Scientist: This site mixes oily side chains and exposed backbone with charged lysine, arginine and glutamate, so a binder has to cover the grease without stranding a charge. It belongs to the KH type-2 domain of small ribosomal subunit protein uS3 from Treponema pallidum.

The target is: IRSMIRSFPECKNADIAEVEIVRHPQRVTVVMHTARPGVVIGAKGVNIEKIGAEVQKRLNKKVQIKVKEIK

The starting antibody Fv is: VH: EVQLVQSGAEVKKPGSSVKVSCKASGGTFSRMGISWVRQAPGQGLEWMGGIVIDYDFINYAQKFQGRVTITADESTSTAYMELSSLRSEDTAVYYCARSKDYTDFGADSWGQGTLVTVSS VL: NFMLTQPHSVSESPGKTVTISCTRSSGSITDPPVYWYQQRPGSAPTTVIYRNDERLSGVPDRFSGSIDSSSNSASLTISGLKTEDEADYYCQSSDDDTMPQVFGGGTKLTVL

Predicted starting complex, target first:
């Protein structure tokens, strides 16, 4: 999962320091720690919605993405 | 059409904290960006920070880092801004503002404002 | 880290056209977009221009927004000026990477 997220073109320039995976009974929460949250999110959320959809497709579970800024 | 209704005016003493609420109606709350903006008497608009609720992304203006806390409660469709260690220069009208583009803090709707007066 | 600079005040007669500038000190005015807000005395701001040039529902078509990359500035243009347009006007934009928001200093429009 972590390597898949880092492989997205949208994430390569985002300076992602950590990808935290939290498993719940009915969903998975992916916490992306980035110095460039605007790059991860993208204009009108295009990037982050694409990431969420691909992770959900791979896991066949509901996926919730959280973004934490690192300074 | 989205409406933002803020909590009422408050009078506070220096050194205390204030927590302002912003209840959204209409639209999908989790898909909103909510900004907090203040305006001191006779002054311009000053951005304090914002939250993108769906992604739990919170961004604070550097000036307020460490004194401001922004939260949201999805069950009540309410955003909150708490400002601590109040000083007289924190006397201002505090606005919440909503972006329809949930990843953006550019406003398309504004709350009515909340006057916070800090006096000894 | 950047600033948005607006003229402190502008004035013009009813029926005429006024342009309010918003100049960005560093980075490009073209990315991220610029927003324009109107604030009448004693009232909350309202949005007149969203994302450079989009008028929101209920905003008269005599309000328009534009971007000039050569001067690194945005402009709010109000044609057919009316006395009800007398207000303070603010521009807003952000940083691409870290998304902090910056307001211009505001422009007081007087209609005489």
């Amino acid at each position: 999962i972590r390597s898949m997220i880092r492989s997205f073109p949208e994430c390569k320039n985002a300076d992602i320091a950590e990808v935290e995976i939290v498993r719940h009974p009915q969903r998975v929460t992916v916490v992306m720690h980035t110095a460039r949250p605007g790059v991860v999110i993208g204009a009108k959320g295009v990037n982050i919605e694409k990431i969420g959809a691909e992770v959900q497709k791979r896991l066949n579970k509901k996926v919730q993405i959280k973004v934490k800024e690192i300074k | 059409e989205v409406q933002l209704v803020q909590s009422g005016a408050e009078v506070k003493k220096p050194g205390s904290s204030v927590k302002v609420s912003c209840k959204a109606s209409g639209g999908t709350f989790s898909r909103m960006g909510i900004s907090w903006v203040r305006q001191a008497p006779g002054q311009g608009l000053e951005w304090m920070g914002g939250i993108v609720i769906d992604y739990d992304f919170i961004n604070y203006a550097q000036k307020f880092q460490g004194r401001v806390t922004i939260t949201a409660d999805e069950s009540t469709s309410t955003a909150y801004m708490e400002l601590s260690s109040l000083r007289s220069e924190d006397t201002a009208v505090y606005y919440c503002a909503r972006s329809k583009d949930y990843t953006d803090f550019g406003a398309d709707s504004w709350g009515q404002g909340t006057l916070v007066t800090v006096s000894s | 880290n950047f600033m948005l600079t607006q003229p402190h005040s502008v004035s013009e007669s009813p029926g005429k056209t006024v342009t309010i500038s918003c100049t960005r000190s560093s980075g490009s005015i073209t990315d991220p977009p610029v927003y324009w807000y109107q604030q009448r005395p004693g009232s909350a701001p309202t949005t007149v221009i969203y994302r450079n040039d989009e008028r929101l529902s209920g905003v008269p078509d005599r309000f328009s927004g534009s971007i000039d990359s050569s001067s690194n500035s945005a402009s709010l243009t109000i044609s057919g000026l009316k006395t009800e347009d007398e207000a303070d006007y603010y521009c807003q934009s952000s940083d691409d990477d870290t998304m902090p928001q910056v307001f211009g200093g505001g422009t007081k429009l007087t209609v005489l």

Colleague: Every structure here is computed, and each effect on binding is a judgment from how a prediction model rates the interface, not a measurement. Numbering runs sequentially along each chain. Binder residues carry VH or VL, and the others are the target's. Each round mutates the template, the best design so far.

Scientist: VH Thr103, in CDR-H3, rests against Ile41, Lys44 and Gly45. If we make VH T103L, do we lose affinity?

Colleague: Yes, predicted affinity falls sharply, so threonine stays. No reliable binding arrangement emerges, leaving no contacts to explain why.

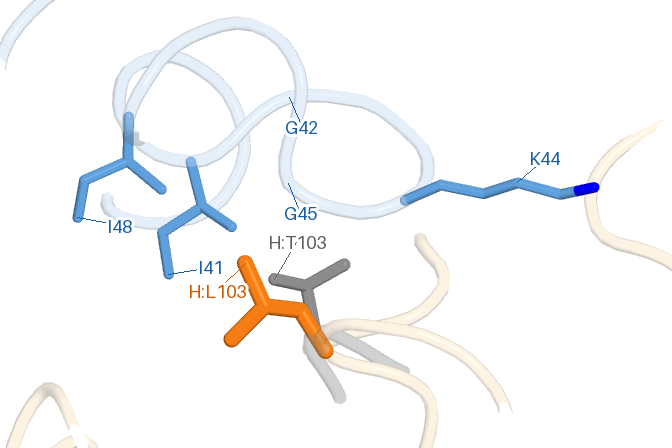
VH T103L beside Ile41, Lys44, Gly45 and Ile48, with the old side chain gray, the new one orange and target residues blue. Throughout, dashed lines are the polar contacts of just the one model drawn; only those that persist from model to model count as bonds in the text.

Scientist: Would VH T103Y, replacing that same threonine, disrupt binding?

Colleague: No, it enhances predicted binding and becomes the template. Tyrosine lies against Lys44 and Gly45, and the positive charge of VL Arg51 no longer sits close to that of Lys44. A flat, polar-tipped ring may suit this loop better than leucine's branches.

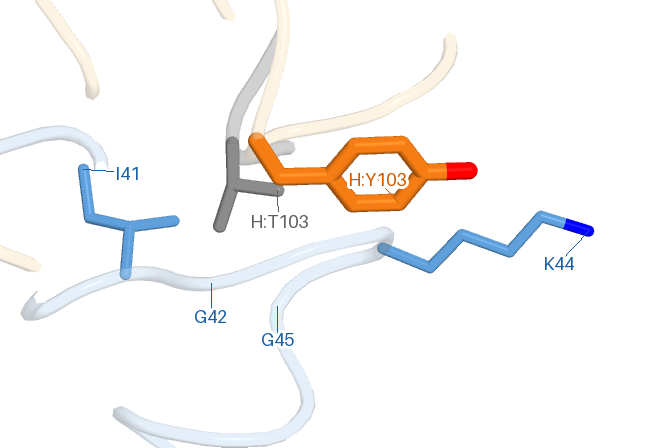
VH T103Y beside Ile41, Gly42, Lys44 and Gly45.

Scientist: Next door, VH Tyr102 touches Glu49 and hydrogen-bonds to it. How would binding shift with VH Y102E?

Colleague: It is predicted to weaken greatly, so tyrosine stays. The model cannot place this binder with confidence, probably because a hydrogen-bond donor has become an acid facing another acid.

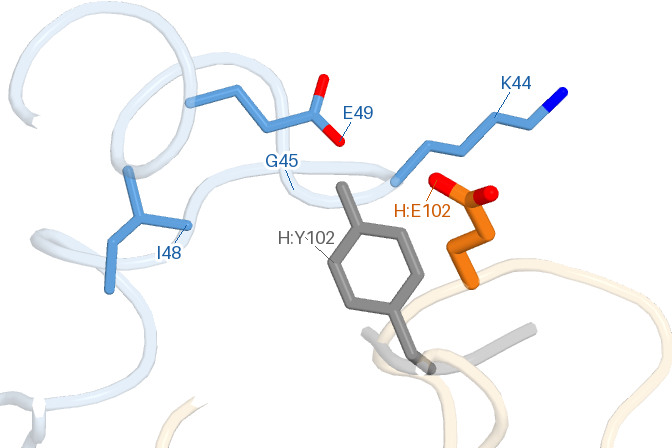
VH Y102E beside Lys44, Gly45, Ile48 and Glu49.

Scientist: VH Asp54, in CDR-H2, just grazes Ile65 and Lys66. Your verdict on VH D54L: tighter, looser or the same?

Colleague: Tighter in the prediction, and it carries forward. Leucine only brushes Ile65, so contacts explain little. Shedding a charge near an oily patch may help.

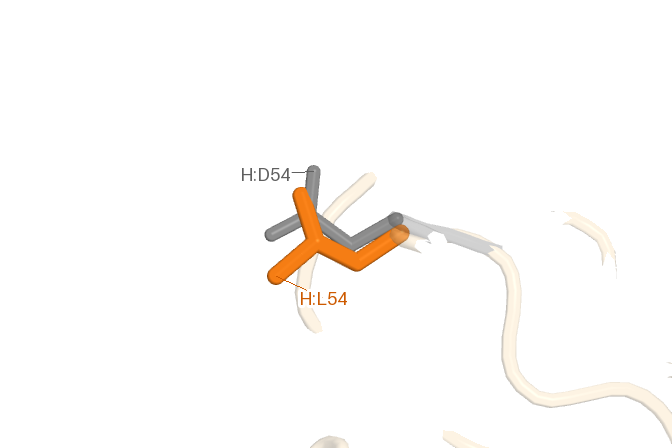
A close-up of VH D54L.

Scientist: VL Leu56, in CDR-L2, makes no lasting target contact. Might VL L56P make this a weaker binder?

Colleague: Not weaker, just about equivalent as modelled. Proline doesn't engage the target either, and the template keeps leucine.

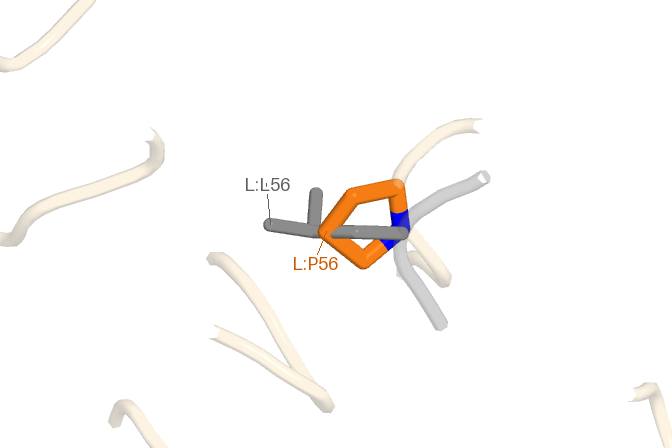
A close-up of VL L56P.

Scientist: VH Tyr55, in CDR-H2, sits against Ile48 and Ile65 and pairs its backbone with Val67, while VH Tyr103 covers Lys44 and Gly45. If we make VH Y55D + VH Y103T, do we lose affinity?

Colleague: Yes, computed affinity drops steeply, and the pair is discarded. The binder docks differently: VH Asp55 touches Val22 and Thr29 and hydrogen-bonds to His24 and Thr29, while VH Thr103 has no stable contact. Aspartate probably suits the isoleucines poorly, but the pair also undoes an earlier gain, so neither takes sole blame.

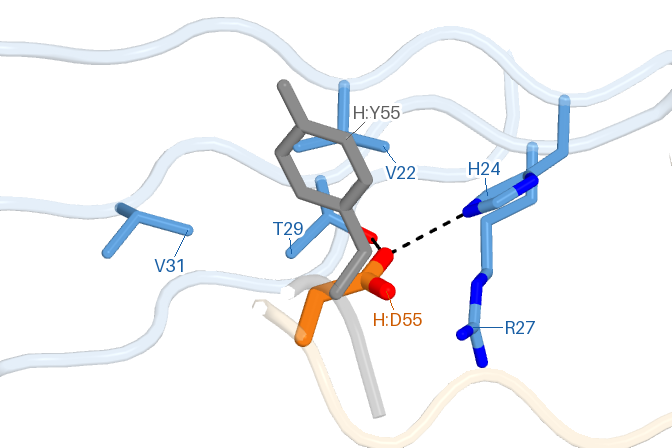
VH Y55D beside Val22, His24 and Thr29, with the old binder superimposed on the new pose.

Scientist: VL Asp96, in CDR-L3, has no consistent contact with the target. Would VL D96S disrupt binding?

Colleague: No, modelled binding improves, and serine joins the template. It only skims Gly38 and Val39, so the benefit may come from removing aspartate.

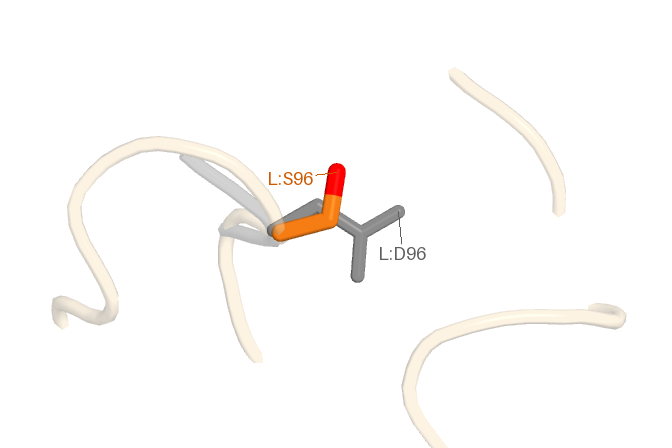
A close-up of VL D96S.

Scientist: Its neighbour VL Asp97 forms a salt bridge with Arg36 and a backbone hydrogen bond with Gly38. How would binding shift with VL D97F?

Colleague: It is expected to stay about level, so aspartate remains. Phenylalanine keeps the backbone bond and leans on Arg36 and Val39, which perhaps offsets the lost salt bridge.

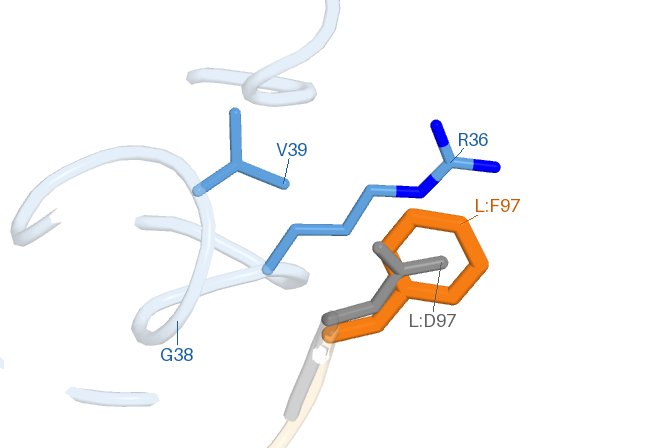
VL D97F beside Arg36, Gly38 and Val39.

Scientist: Back to VL Ser96, which skims Gly38 and Val39. Is VL S96Q tighter, looser or the same?

Colleague: About the same by prediction, and serine stays. Glutamine makes the same glancing contacts, so its extra length seems to add nothing.

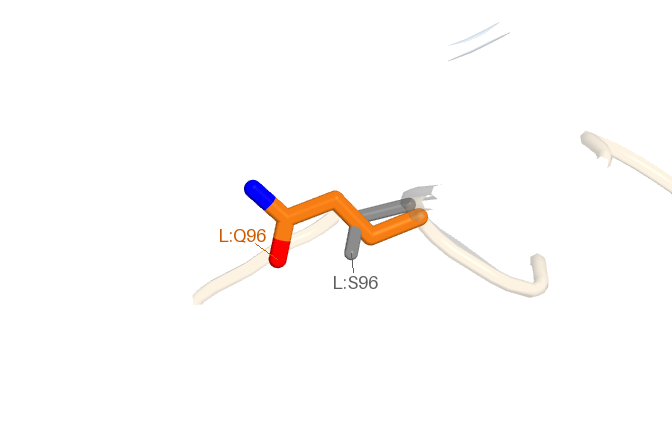
A close-up of VL S96Q.

Scientist: VH Phe57, in CDR-H2, nestles against Pro37, Ile41 and Val67. I wonder whether VH F57R makes a weaker binder.

Colleague: Yes, a far weaker one in the model, and it is dropped. No convincing complex forms, probably because that nonpolar patch cannot compensate for burying arginine's charge.

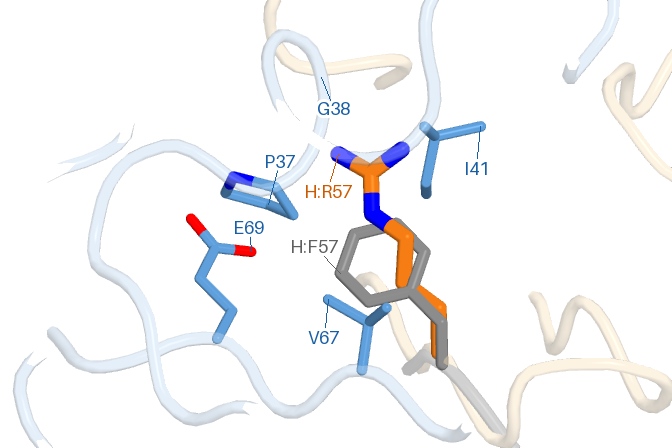
VH F57R beside Pro37, Ile41, Val67 and Glu69.

Scientist: VH Asp104, in CDR-H3, has no regular partner on the target. If we make VH D104E, do we lose affinity?

Colleague: No, predicted affinity is kept, and the template stands. Glutamate carries the same charge and likewise finds no partner.

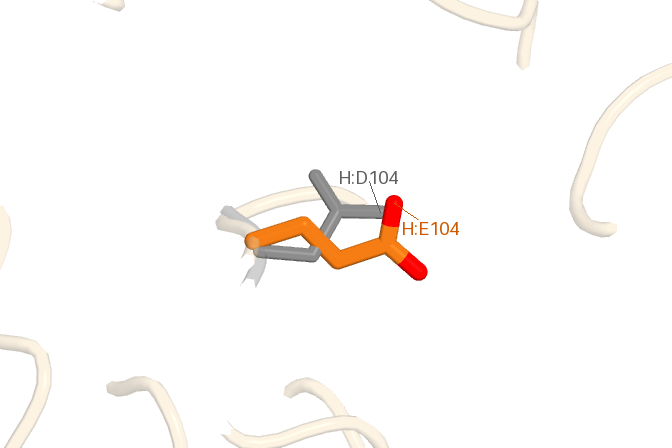
A close-up of VH D104E.

Scientist: Would VH F57V, replacing the ring against Pro37, Ile41 and Val67, disrupt binding?

Colleague: Yes, computed binding suffers, though less than with arginine, and phenylalanine stays. Valine holds only Val67, so it is probably too short to span the patch. Elsewhere, VL Asp97 picks up Val39 and VL Met99 picks up Pro37, but VH Tyr102 stops pressing against Glu49.

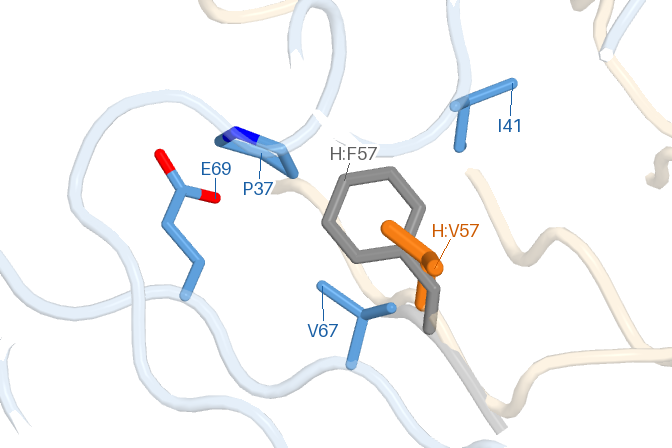
VH F57V beside Pro37, Ile41, Val67 and Glu69.

Scientist: And how would binding shift with VH F57L, on that same patch?

Colleague: It is predicted to strengthen, making this the template. Leucine reaches Pro37, Ile41 and Val67. Around it, VH Tyr55 gains Ile41, VL Asp97 gains Val39, and VL Met99 trades Ile41 for Pro37. Leucine may be long enough to fill the space while letting its neighbours settle better than the ring does.

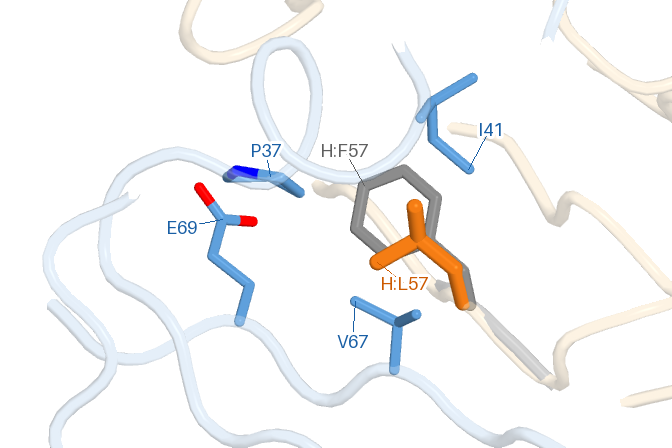
VH F57L beside Pro37, Ile41, Val67 and Glu69.

Scientist: VH Tyr55 now meets Ile41, Ile48 and Ile65, and VL Met99, in CDR-L3, lies on Pro37 and Gly38. Your verdict on VH Y55V + VL M99F?

Colleague: Looser, as predicted by the model, so neither is kept. VH Val55 retains the backbone bond to Val67 and touches Ile48 and Val67, while VL Phe99 loses steady contact. VH Tyr102 gains Ile48, but VH Leu57 loses Ile41, and VH Asp56 loses its salt bridge and hydrogen bond to Lys68. Thinner hydrophobic coverage is a plausible cause, and either mutation could contribute.

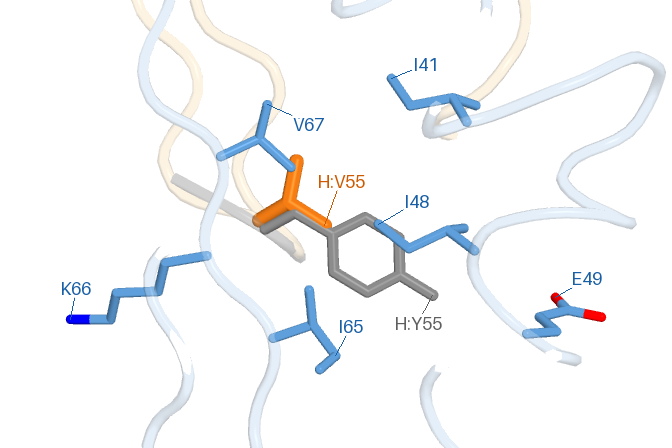
VH Y55V beside Ile41, Ile48, Ile65 and Val67.

Scientist: VL Ser96 still lightly touches Gly38 and Val39. Might VL S96T give a weaker binder?

Colleague: Not weaker, just comparable in the prediction, and serine remains. Threonine grazes the same pair. With serine, glutamine and threonine alike, what seems to matter is the absence of aspartate's charge.

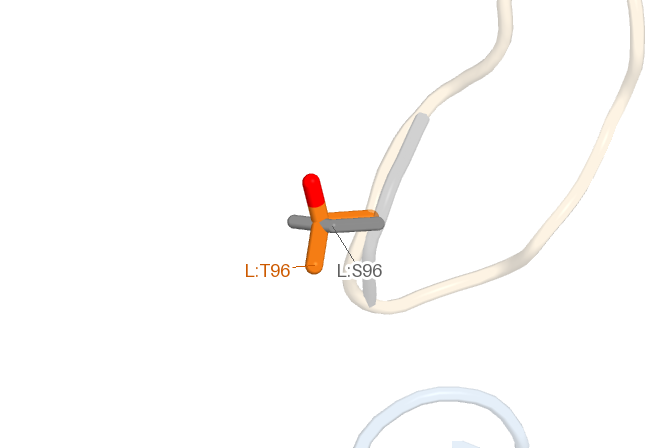
A close-up of VL S96T.

Scientist: VH Leu57 spans Pro37, Ile41 and Val67. If we make VH L57P, do we lose affinity?

Colleague: Yes, modelled affinity falls a long way, so leucine stays. There is no dependable docking to inspect. Proline has less reach and may distort the loop that pairs with Val67.

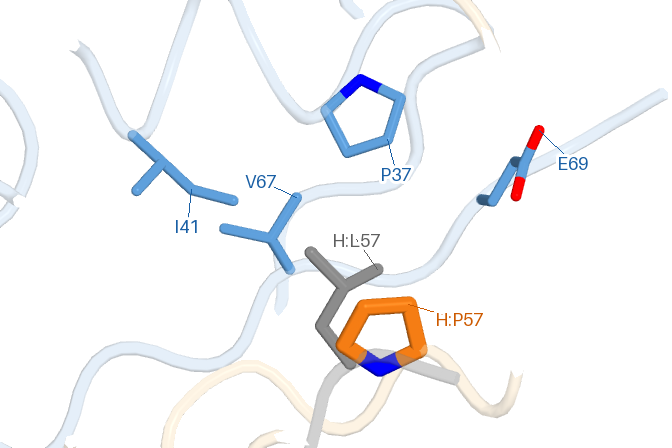
VH L57P beside Pro37, Ile41, Val67 and Glu69.

Scientist: VH Val52, in CDR-H2, has no persistent contact. VL Asp97 bridges to Arg36, touches Val39 and bonds to the Gly38 backbone. Would VH V52L + VL D97T disrupt binding?

Colleague: No, predicted binding is enhanced, and both are kept. VH Leu52 just reaches Ile41, VL Thr97 retains only the Gly38 bond, and VH Asp56 loses its backbone hydrogen bond to Lys68. These contacts don't explain the gain, and neither mutation can be credited alone.

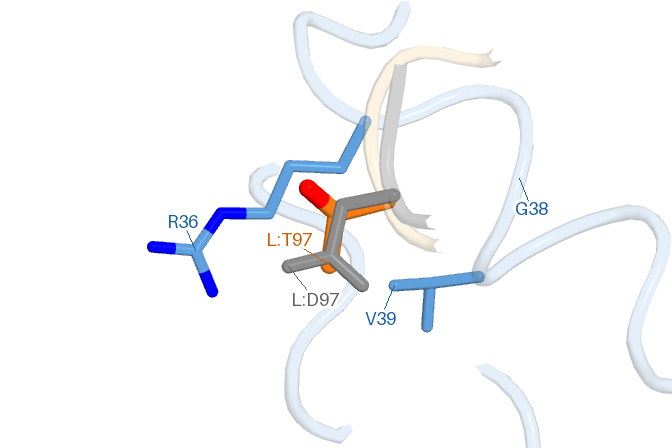
VL D97T beside Arg36, Gly38 and Val39.

Scientist: Which design ranks highest overall?

Colleague: The one from that round, predicted to bind far better than the start. It carries VH V52L + D54L + F57L + T103Y and VL D96S + D97T.

Its sequence is: VH: EVQLVQSGAEVKKPGSSVKVSCKASGGTFSRMGISWVRQAPGQGLEWMGGILILYDLINYAQKFQGRVTITADESTSTAYMELSSLRSEDTAVYYCARSKDYYDFGADSWGQGTLVTVSS VL: NFMLTQPHSVSESPGKTVTISCTRSSGSITDPPVYWYQQRPGSAPTTVIYRNDERLSGVPDRFSGSIDSSSNSASLTISGLKTEDEADYYCQSSDSTTMPQVFGGGTKLTVL

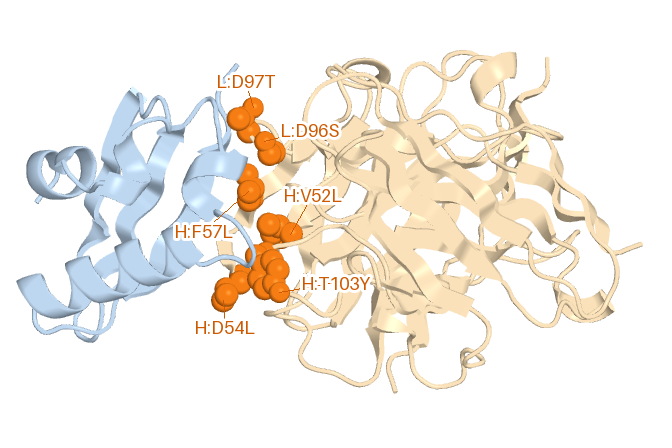
The final complex, with the target pale blue, the binder pale orange and side chains that differ from the start as orange spheres.

Scientist: So what does this target want from a binder?

Colleague: The predictions favor a hydrophobic centre built on CDR-H2. VH Leu57 fits Pro37, Ile41 and Val67, while VH Tyr55 covers Ile41, Ile48 and Ile65, though that tyrosine is only ever replaced alongside another mutation. VL Met99 adds cover over Pro37, Gly38 and Ile41. In CDR-H3 they favor tyrosines, with VH Tyr102 bonding to Glu49 and VH Tyr103 lying along Lys44 and Gly45.

Backbone hydrogen bonds tie VH Leu54 to Lys66, VH Tyr55 to Val67 and VL Thr97 to Gly38, and VH Asn59 bonds to Glu69. At the rim, uncharged residues do better than aspartate at VH 54 and VL 96, and the Arg36 salt bridge looks dispensable. The predictions argue against an acid facing Glu49, leucine at VH 103, and arginine, proline or a side chain as short as valine at VH 57.